Biochemist: The target is ferredoxin:thioredoxin reductase from Campylobacterota: MPQIDMSSDEFLAELEKTKKFTDKVCKQFGWVYNPNDDVNEGVLMGLARNKMLYGKRWCPCFMVIEDENGKHKSADDRICPCKPAIEKEIPEDGKCHCGIFCTPEYAASHDH

The starting binder is a nanobody, numbered sequentially along its chain: QGQLVESGGGLVQPGGSLRLSCADAGSTLSVYSVGWYRQAPGKERELVARISLTGSIRYADFVKGRFTISRDNAKSTLYLQMNSLKPEDTAMYYCAKELRGYDGSSETYWGQGTRVTVSA

The two are predicted to dock like this:
């Protein structure tokens, strides 16, 4: 897997942008972060990494592959916030597949 | 990485207050999960309070509303306001900042510590 120096100024700058982005997503959709801080931090780090490596905030739960032309793709093209999360996972399960975005109800009932 | 420097420790009577500070000269704290830990002689280092990357705050059970963690991103400084201090709060207090990878890996950067002594 491609590696990034997560302590670099470049990565930390992207992490700050990614954090602002997910804050806006929560506000726009009425979502909250997962009560499990480890889930949120892992997903934020992965989104920032994908943005730096590939120029897109693909969901970090999905492998990025290289096609025959050297172009990178995520398996389901799940750009955060992805269509399956918006249309199915959050309405039905209370959280997205990666877990970072939750309904307020899900977060309140799992706050431990 | 960064250089974390704690200050504000000292000797205080039971029931007293102290304000600990942790300055990060090397980078901004806003992009890290940050926290205060303590270690008494002969005991393991333990969490006191933490601010997650998304801003949620957690306190150890023993804090019981006596301590307040806060951060000033403009000054790159983390604080711990400690009130109603007890002799059992006597310890070295460390600030830390953490990066956690998606794969569960983590990097933790520690300060040198500041001593808090609550005299009986």
């Amino acid at each position: 897997m491609p590696q990034i120096d997560m302590s670099s100024d470049e990565f930390l700058a992207e992490l700050e942008k990614t954090k602002k982005f997910t804050d806006k997503v929560c506000k726009q959709f009425g979502w909250v972060y997962n009560p499990n801080d480890d889930v949120n931090e892992g997903v934020l780090m992965g989104l920032a990494r994908n943005k730096m490596l590939y120029g897109k905030r693909w969901c970090p739960c999905f492998m990025v592959i290289e096609d025959e032309n050297g172009k990178h793709k995520s398996a389901d093209d799940r750009i955060c916030p992805c269509k399956p999360a918006i249309e199915k996972e959050i309405p039905e399960d209370g959280k997205c597949h990666c877990g970072i975005f939750c309904t307020p109800e899900y977060a309140a009932s799992h706050d431990h | 990485q960064g250089q974390l420097v704690e200050s504000g420790g000292g000797l205080v009577q039971p029931g007293g207050s102290l304000r600990l500070s942790c300055a990060d000269a090397g980078s901004t704290l806003s992009v890290y999960s940050v926290g205060w830990y303590r270690q008494a002689p002969g005991k393991e280092r333990e969490l006191v309070a933490r601010i997650s990357l998304t801003g949620s705050i957690r306190y150890a059970d023993f804090v019981k509303g006596r301590f307040t963690i806060s951060r000033d991103n403009a000054k790159s400084t983390l604080y711990l306001q400690m009130n109603s201090l007890k002799p059992e709060d006597t310890a070295m207090y460390y600030c830390a900042k953490e990066l956690r990878g998606y794969d569960g890996s983590s990097e933790t950067y520690w300060g040198q510590g500041t001593r808090v002594t609550v005299s009986a």

Structural biologist: Structures and outcomes here are computed rather than measured, with each effect judged from a predicted interface.

Biochemist: The first trial is Tyr32Ile, in the binder's CDR1. Is this variant a weaker or stronger partner?

Structural biologist: Weaker, by prediction. Tyr32 only grazes target Leu12, yet with isoleucine the binder cannot be placed reliably. That contact hardly explains the loss; perhaps the ring supports the binder's own loops. The starting design remains the current lead.

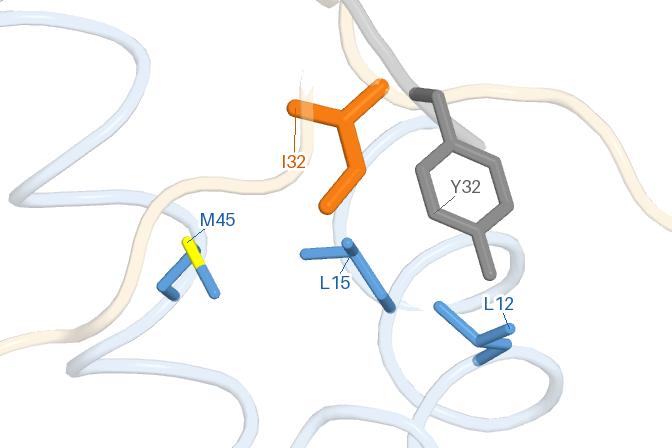
Tyr32Ile, with the old side chain in gray, the new in orange, and target Leu12, Leu15 and Met45 in blue. Throughout, dashed lines are the polar contacts of just the one model drawn; the text goes by what most predictions agree on, which may be fewer bonds.

Biochemist: Is Leu99Ile, in CDR3, a gain, a loss or neutral for binding?

Structural biologist: Neutral, as modelled, so it is not kept. Leucine rests against target Met6 and Met45, whereas isoleucine only brushes those two and Leu12. A similar hydrophobic side chain seems tolerated despite the looser fit.

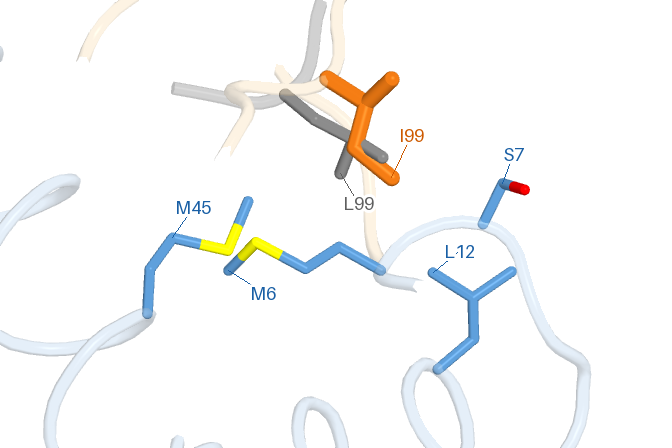
Leu99Ile beside target Met6, Ser7, Leu12 and Met45.

Biochemist: Would Ser56Gly in CDR2, with Gly101Ser and Tyr102Phe in CDR3, mature affinity?

Structural biologist: No, predicted affinity stays flat, and the current lead stands. Both CDR3 positions go from marginal contact to packing against target Met6, and Phe102 also meets target Arg49. Position 56 loses its hydrogen bond to target Asp37, while binder Ser52 gains one. Gains and losses may cancel.

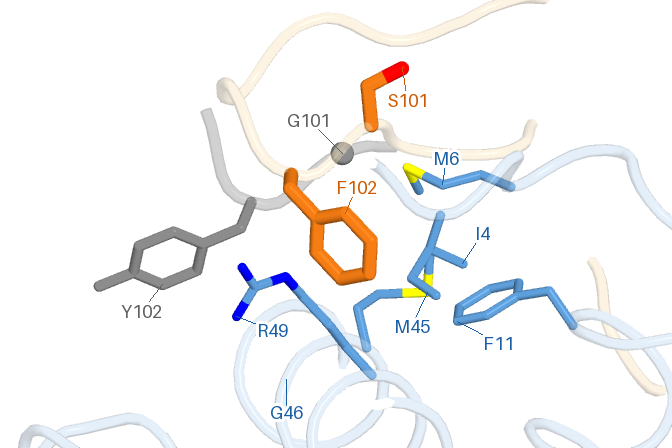
Tyr102Phe and Gly101Ser near target Met6, Met45 and Arg49, with the old binder laid onto the new pose.

Biochemist: What about Ser30Ile, Arg50Tyr and Leu99Tyr, one in each CDR? Worth it?

Structural biologist: Probably not; binding is predicted to fall. Beforehand, Ser30 skims target Glu16 and Lys19, Arg50 skims Asp38, and Leu99 lies against Met6 and Met45. Afterwards, no dependable arrangement emerges. Tyrosine might crowd the methionines, but any of these mutations could be responsible.

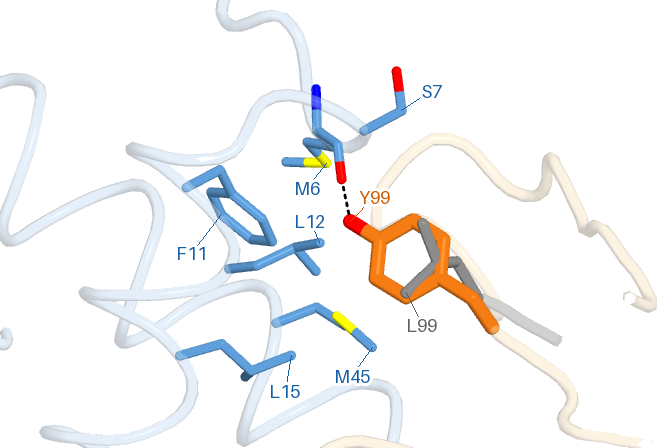
Leu99Tyr among target Met6, Phe11, Leu12, Leu15 and Met45.

Biochemist: Does Tyr32Leu with Ser52Lys change how effectively the nanobody binds?

Structural biologist: Yes, it is predicted to be less effective, and its placement becomes uncertain. The small Ser52 in CDR2 sits against target Asp37, where lysine may lack room despite its complementary charge. Losing Tyr32, with its light touch on target Leu12, is already unfavorable in the isoleucine variant, so the blame is unclear.

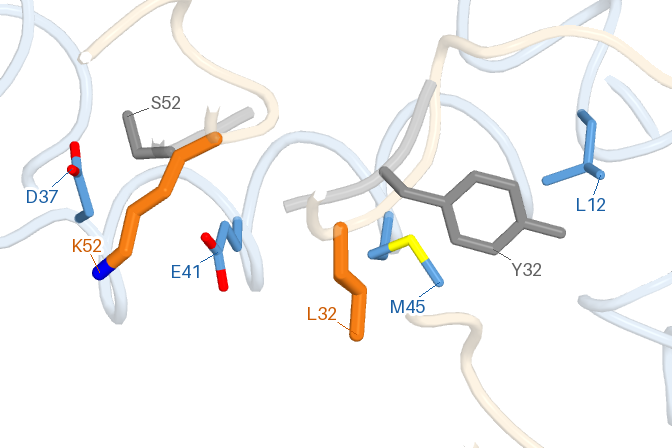
Ser52Lys and Tyr32Leu with target Leu12, Asp37, Glu41 and Met45.

Biochemist: Do Ser52His and Tyr109Asn make a weaker or stronger partner?

Structural biologist: Weaker, the prediction suggests, with no trustworthy new contacts to inspect. Tyr109 in CDR3 only just reaches target Ser7, while histidine adds bulk where Ser52 meets target Asp37. Crowding is plausible, though neither mutation is isolated.

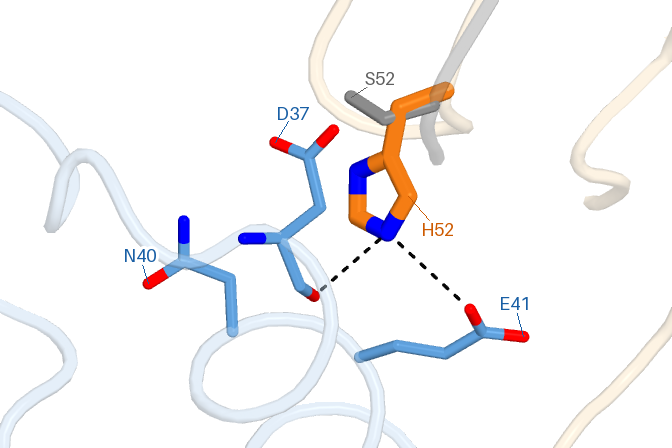
Ser52His beside target Asp37, Asn40 and Glu41.

Biochemist: How would you label Tyr102Phe alone: gain, loss or neutral?

Structural biologist: A predicted gain, and it becomes the current lead. Tyrosine makes only glancing contact with target Gly42, but phenylalanine nestles among target Ile4, Met6, Phe11, Met45 and Arg49. Removing the hydroxyl probably lets the ring enter this largely hydrophobic patch without burying a polar group. In the earlier combination, Ser56Gly, Gly101Ser or both apparently offset that benefit.

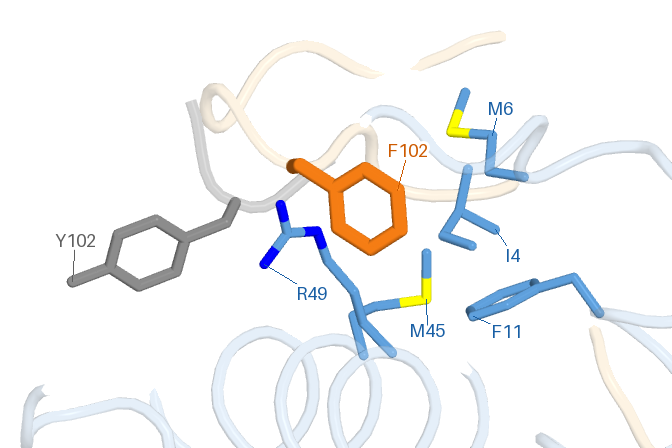
Tyr102Phe with target Ile4, Met6, Phe11, Met45 and Arg49, the old binder laid onto the new pose.

Biochemist: Would Thr54Ile in CDR2 with Glu107Ile in CDR3 count as affinity maturation?

Structural biologist: Yes, computed affinity rises, and both enter the current lead. Ile54 keeps threonine's contacts with target Tyr33 and Asn40. Ile107 presses against target Met6, which glutamate hardly reaches, and a nonpolar neighbor should suit methionine. Packing shifts elsewhere too, with binder Leu53 trading target Lys19 for Met45, and binder Arg71 no longer lies near the like charge of that lysine. Neither mutation can take sole credit.

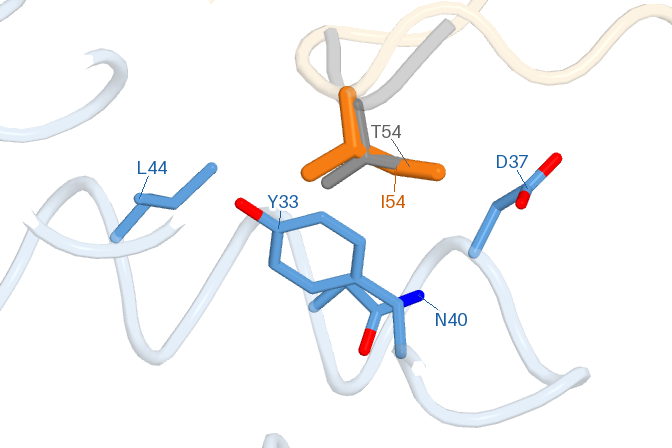
Thr54Ile beside target Tyr33, Asp37, Asn40 and Leu44.

Biochemist: Is Ser52Ala worth making?

Structural biologist: Probably not; binding is expected to drop. Alanine still touches target Asp37, but lacks the hydroxyl that could interact with the carboxylate. Elsewhere, binder Ser30 loses a backbone hydrogen bond to target Lys19, while binder Ser33 gains a hydrogen bond to target Glu41. These mixed shifts give no clear explanation, but smallness alone seems insufficient at position 52.

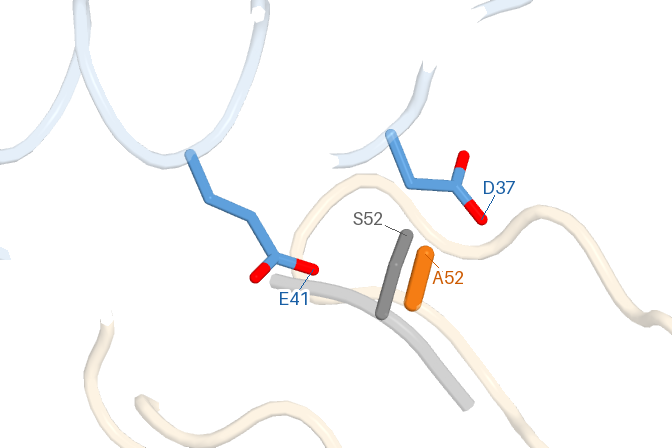
Ser52Ala beside target Asp37 and Glu41.

Biochemist: Do Ser52Asp and Gly101Ser leave the binder more or less effective?

Structural biologist: Far less effective, by prediction, with no settled binding geometry. Aspartate brings negative charge to a position against target Asp37 and near Glu41, so repulsion is a likely contributor. Gly101 only skirts target Met6 and Met45, but replacing it could also restrict how CDR3 bends.

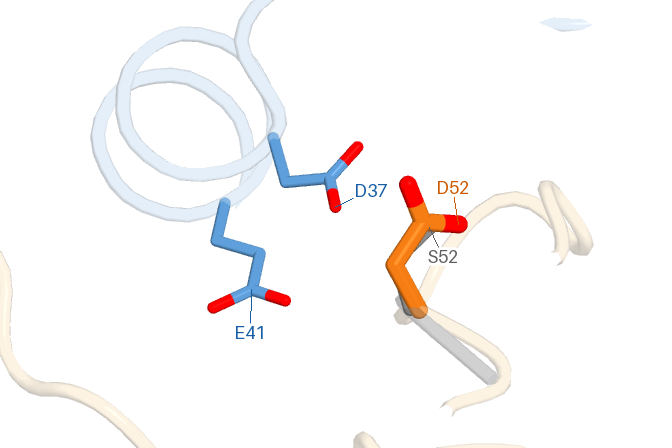
Ser52Asp beside target Asp37 and Glu41.

Biochemist: With Ser33Arg in CDR1, plus Phe102Ser and Ile107Trp, is the binder a weaker or stronger partner?

Structural biologist: Weaker, as modelled. Arg33 forms salt bridges with target Asp38 and Glu41, where serine has little contact, but binder Arg50 loses its own bridge to Glu41. Trp107 keeps the contact with target Met6. Phe102, which in the current lead is modelled against target Gly42, Pro60 and Cys61, gives way to a serine that merely grazes Gly42. Losing the ring may outweigh the new charge pairs.

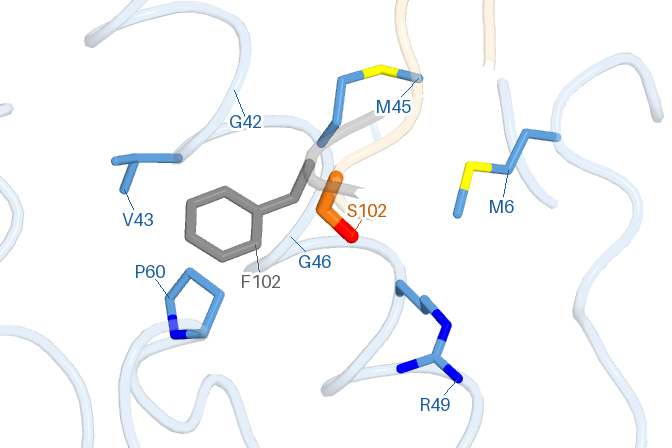
Phe102Ser with target Met6, Gly42, Met45, Arg49 and Pro60.

Biochemist: Gain, loss or neutral for Ser106Tyr, in CDR3?

Structural biologist: Neutral in the prediction, so the current lead is unchanged. Serine scarcely meets target Met6, whereas tyrosine reaches Asp38 and Glu41 with hydrogen bonds. Packing is reshuffled around target Leu15, and binder Leu53 leaves target Met45. The new bonds may only repay the cost of stripping water from those groups.

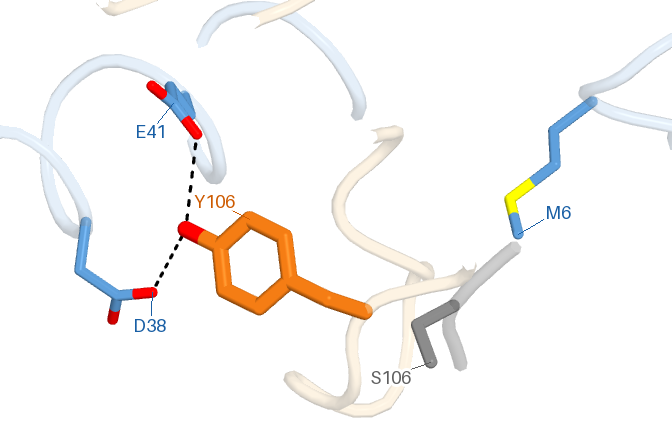
Ser106Tyr with target Met6, Asp38 and Glu41.

Biochemist: Would Leu53Asp, Gly101Ala and Ile107Leu together mature affinity?

Structural biologist: No, they sharply erode predicted affinity, and the complex has no reliable arrangement. Leu53 in CDR2 lies against target Glu41 and Met45, with its backbone hydrogen-bonded to Glu41. Aspartate would remove hydrophobic surface and put acid beside acid. The two CDR3 mutations, both at positions near target Met6, may contribute.

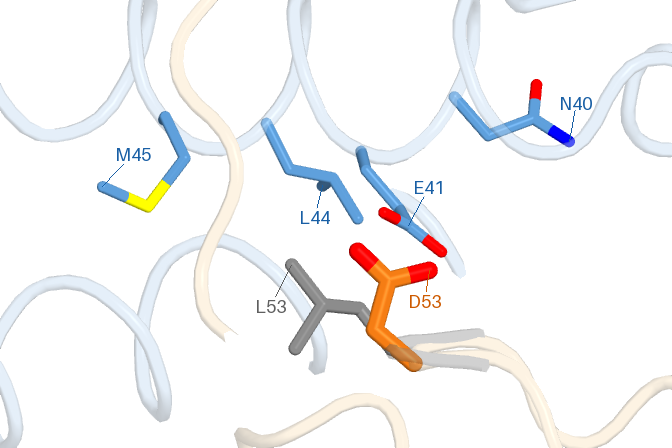
Leu53Asp beside target Asn40, Glu41, Leu44 and Met45.

Biochemist: Consider Leu53Val with Arg100Leu. Worth it?

Structural biologist: Probably not; a large fall in binding is predicted, and the docking is again uncertain. Valine may be too short to match leucine's contacts with target Glu41 and Met45. In CDR3, leucine cannot replace the salt bridge from Arg100 to target Asp38. The two costs cannot be separated.

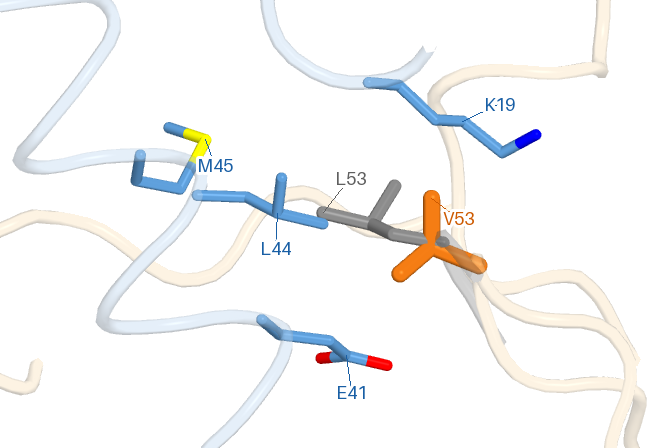
Leu53Val beside target Lys19, Glu41, Leu44 and Met45.

Biochemist: Do Ile54Thr, Gly55Asp and Ser106Tyr render the binder more or less effective?

Structural biologist: More effective, by prediction, and this becomes the current lead. Gly55 in CDR2 has no consistent partner, but aspartate forms a salt bridge with target Lys19. The restored Thr54 still meets target Tyr33 and Asn40, and Tyr106 again hydrogen-bonds to target Asp38 and Glu41. Since Ser106Tyr alone is neutral, the new bridge is an attractive explanation, though threonine or the combination could matter.

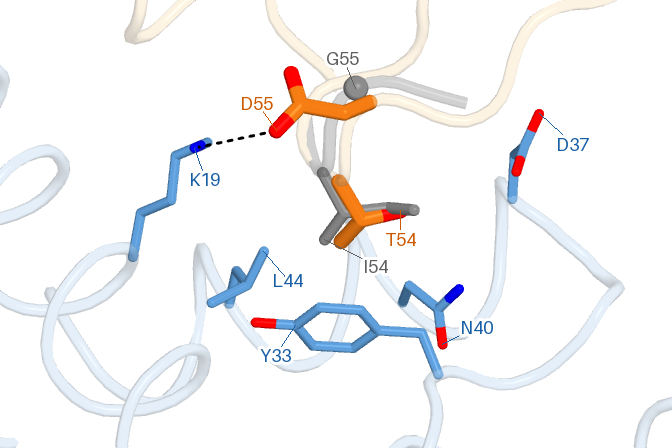
Ile54Thr and Gly55Asp with target Lys19, Tyr33, Asp37 and Asn40.

Biochemist: Do Ser30Tyr, Arg58Asn and Tyr106Ala give a weaker or stronger partner?

Structural biologist: Much weaker, the prediction indicates. Tyr30 leans on target Glu16 and Lys19, which serine only skims. However, replacing Arg58 in CDR2 removes a salt bridge to target Asp37 and a hydrogen bond to the backbone of Pro35. Ala106 loses the bonds to target Asp38 and Glu41, and binder Arg100 gives up some contact with Asp38. Together, those losses probably overwhelm the added packing.

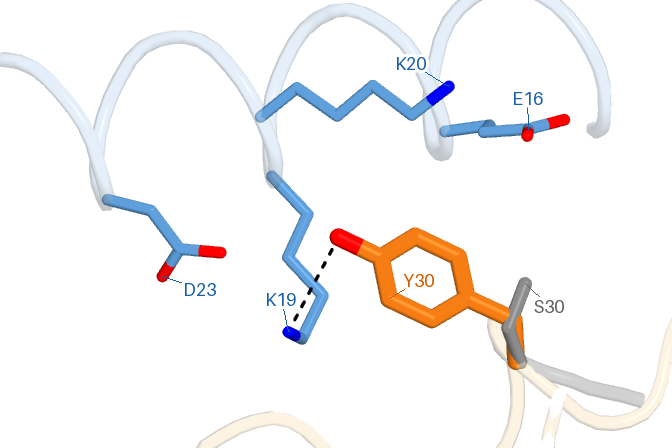
Ser30Tyr beside target Glu16, Lys19, Lys20 and Asp23.

Biochemist: Which design comes out best overall?

Structural biologist: The one carrying Gly55Asp, Tyr102Phe, Ser106Tyr and Glu107Ile. It is predicted to bind far better than the start, with moderate confidence in its interface: QGQLVESGGGLVQPGGSLRLSCADAGSTLSVYSVGWYRQAPGKERELVARISLTDSIRYADFVKGRFTISRDNAKSTLYLQMNSLKPEDTAMYYCAKELRGFDGSYITYWGQGTRVTVSA

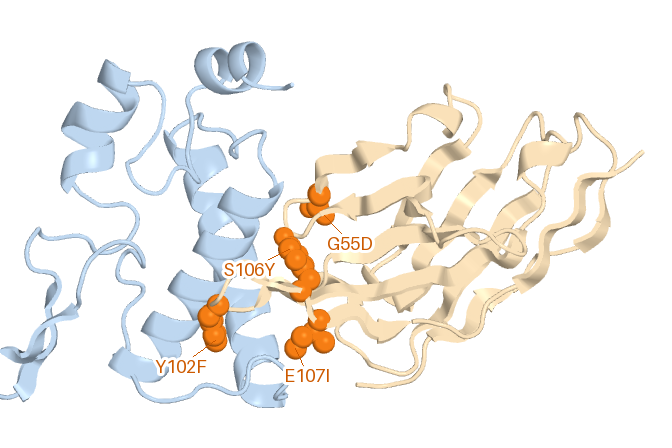
The final complex, with the target in pale blue, the binder in pale orange and side chains that differ from the start as orange spheres.

Biochemist: So what does this target want from a binder?

Structural biologist: The predictions favor nonpolar side chains around target Met6, supplied by binder Leu99, Phe102 and Ile107. Phenylalanine over tyrosine at 102 is the only gain isolated by a single mutation. Binder Leu53 covers target Leu15 and Leu44, while binder Val31 meets Leu12.

The target's acidic helical stretch of Asp37, Asp38 and Glu41 favors positive charges and hydrogen-bond donors: binder Arg50, Arg58 and Arg100, with Ser33, Ser56 and Tyr106. Target Lys19 offers the opposite charge, matched by binder Asp55.

The predictions also favor keeping binder Ser52 and Tyr32, since every variant replacing either fares worse. With less certainty, because the mutations come in groups, they argue against acids at binder positions 52 and 53, a small polar residue at 102, and removing the arginines that face the acidic stretch. Extra contacts alone do not ensure better predicted binding, especially when they come at the expense of existing ones.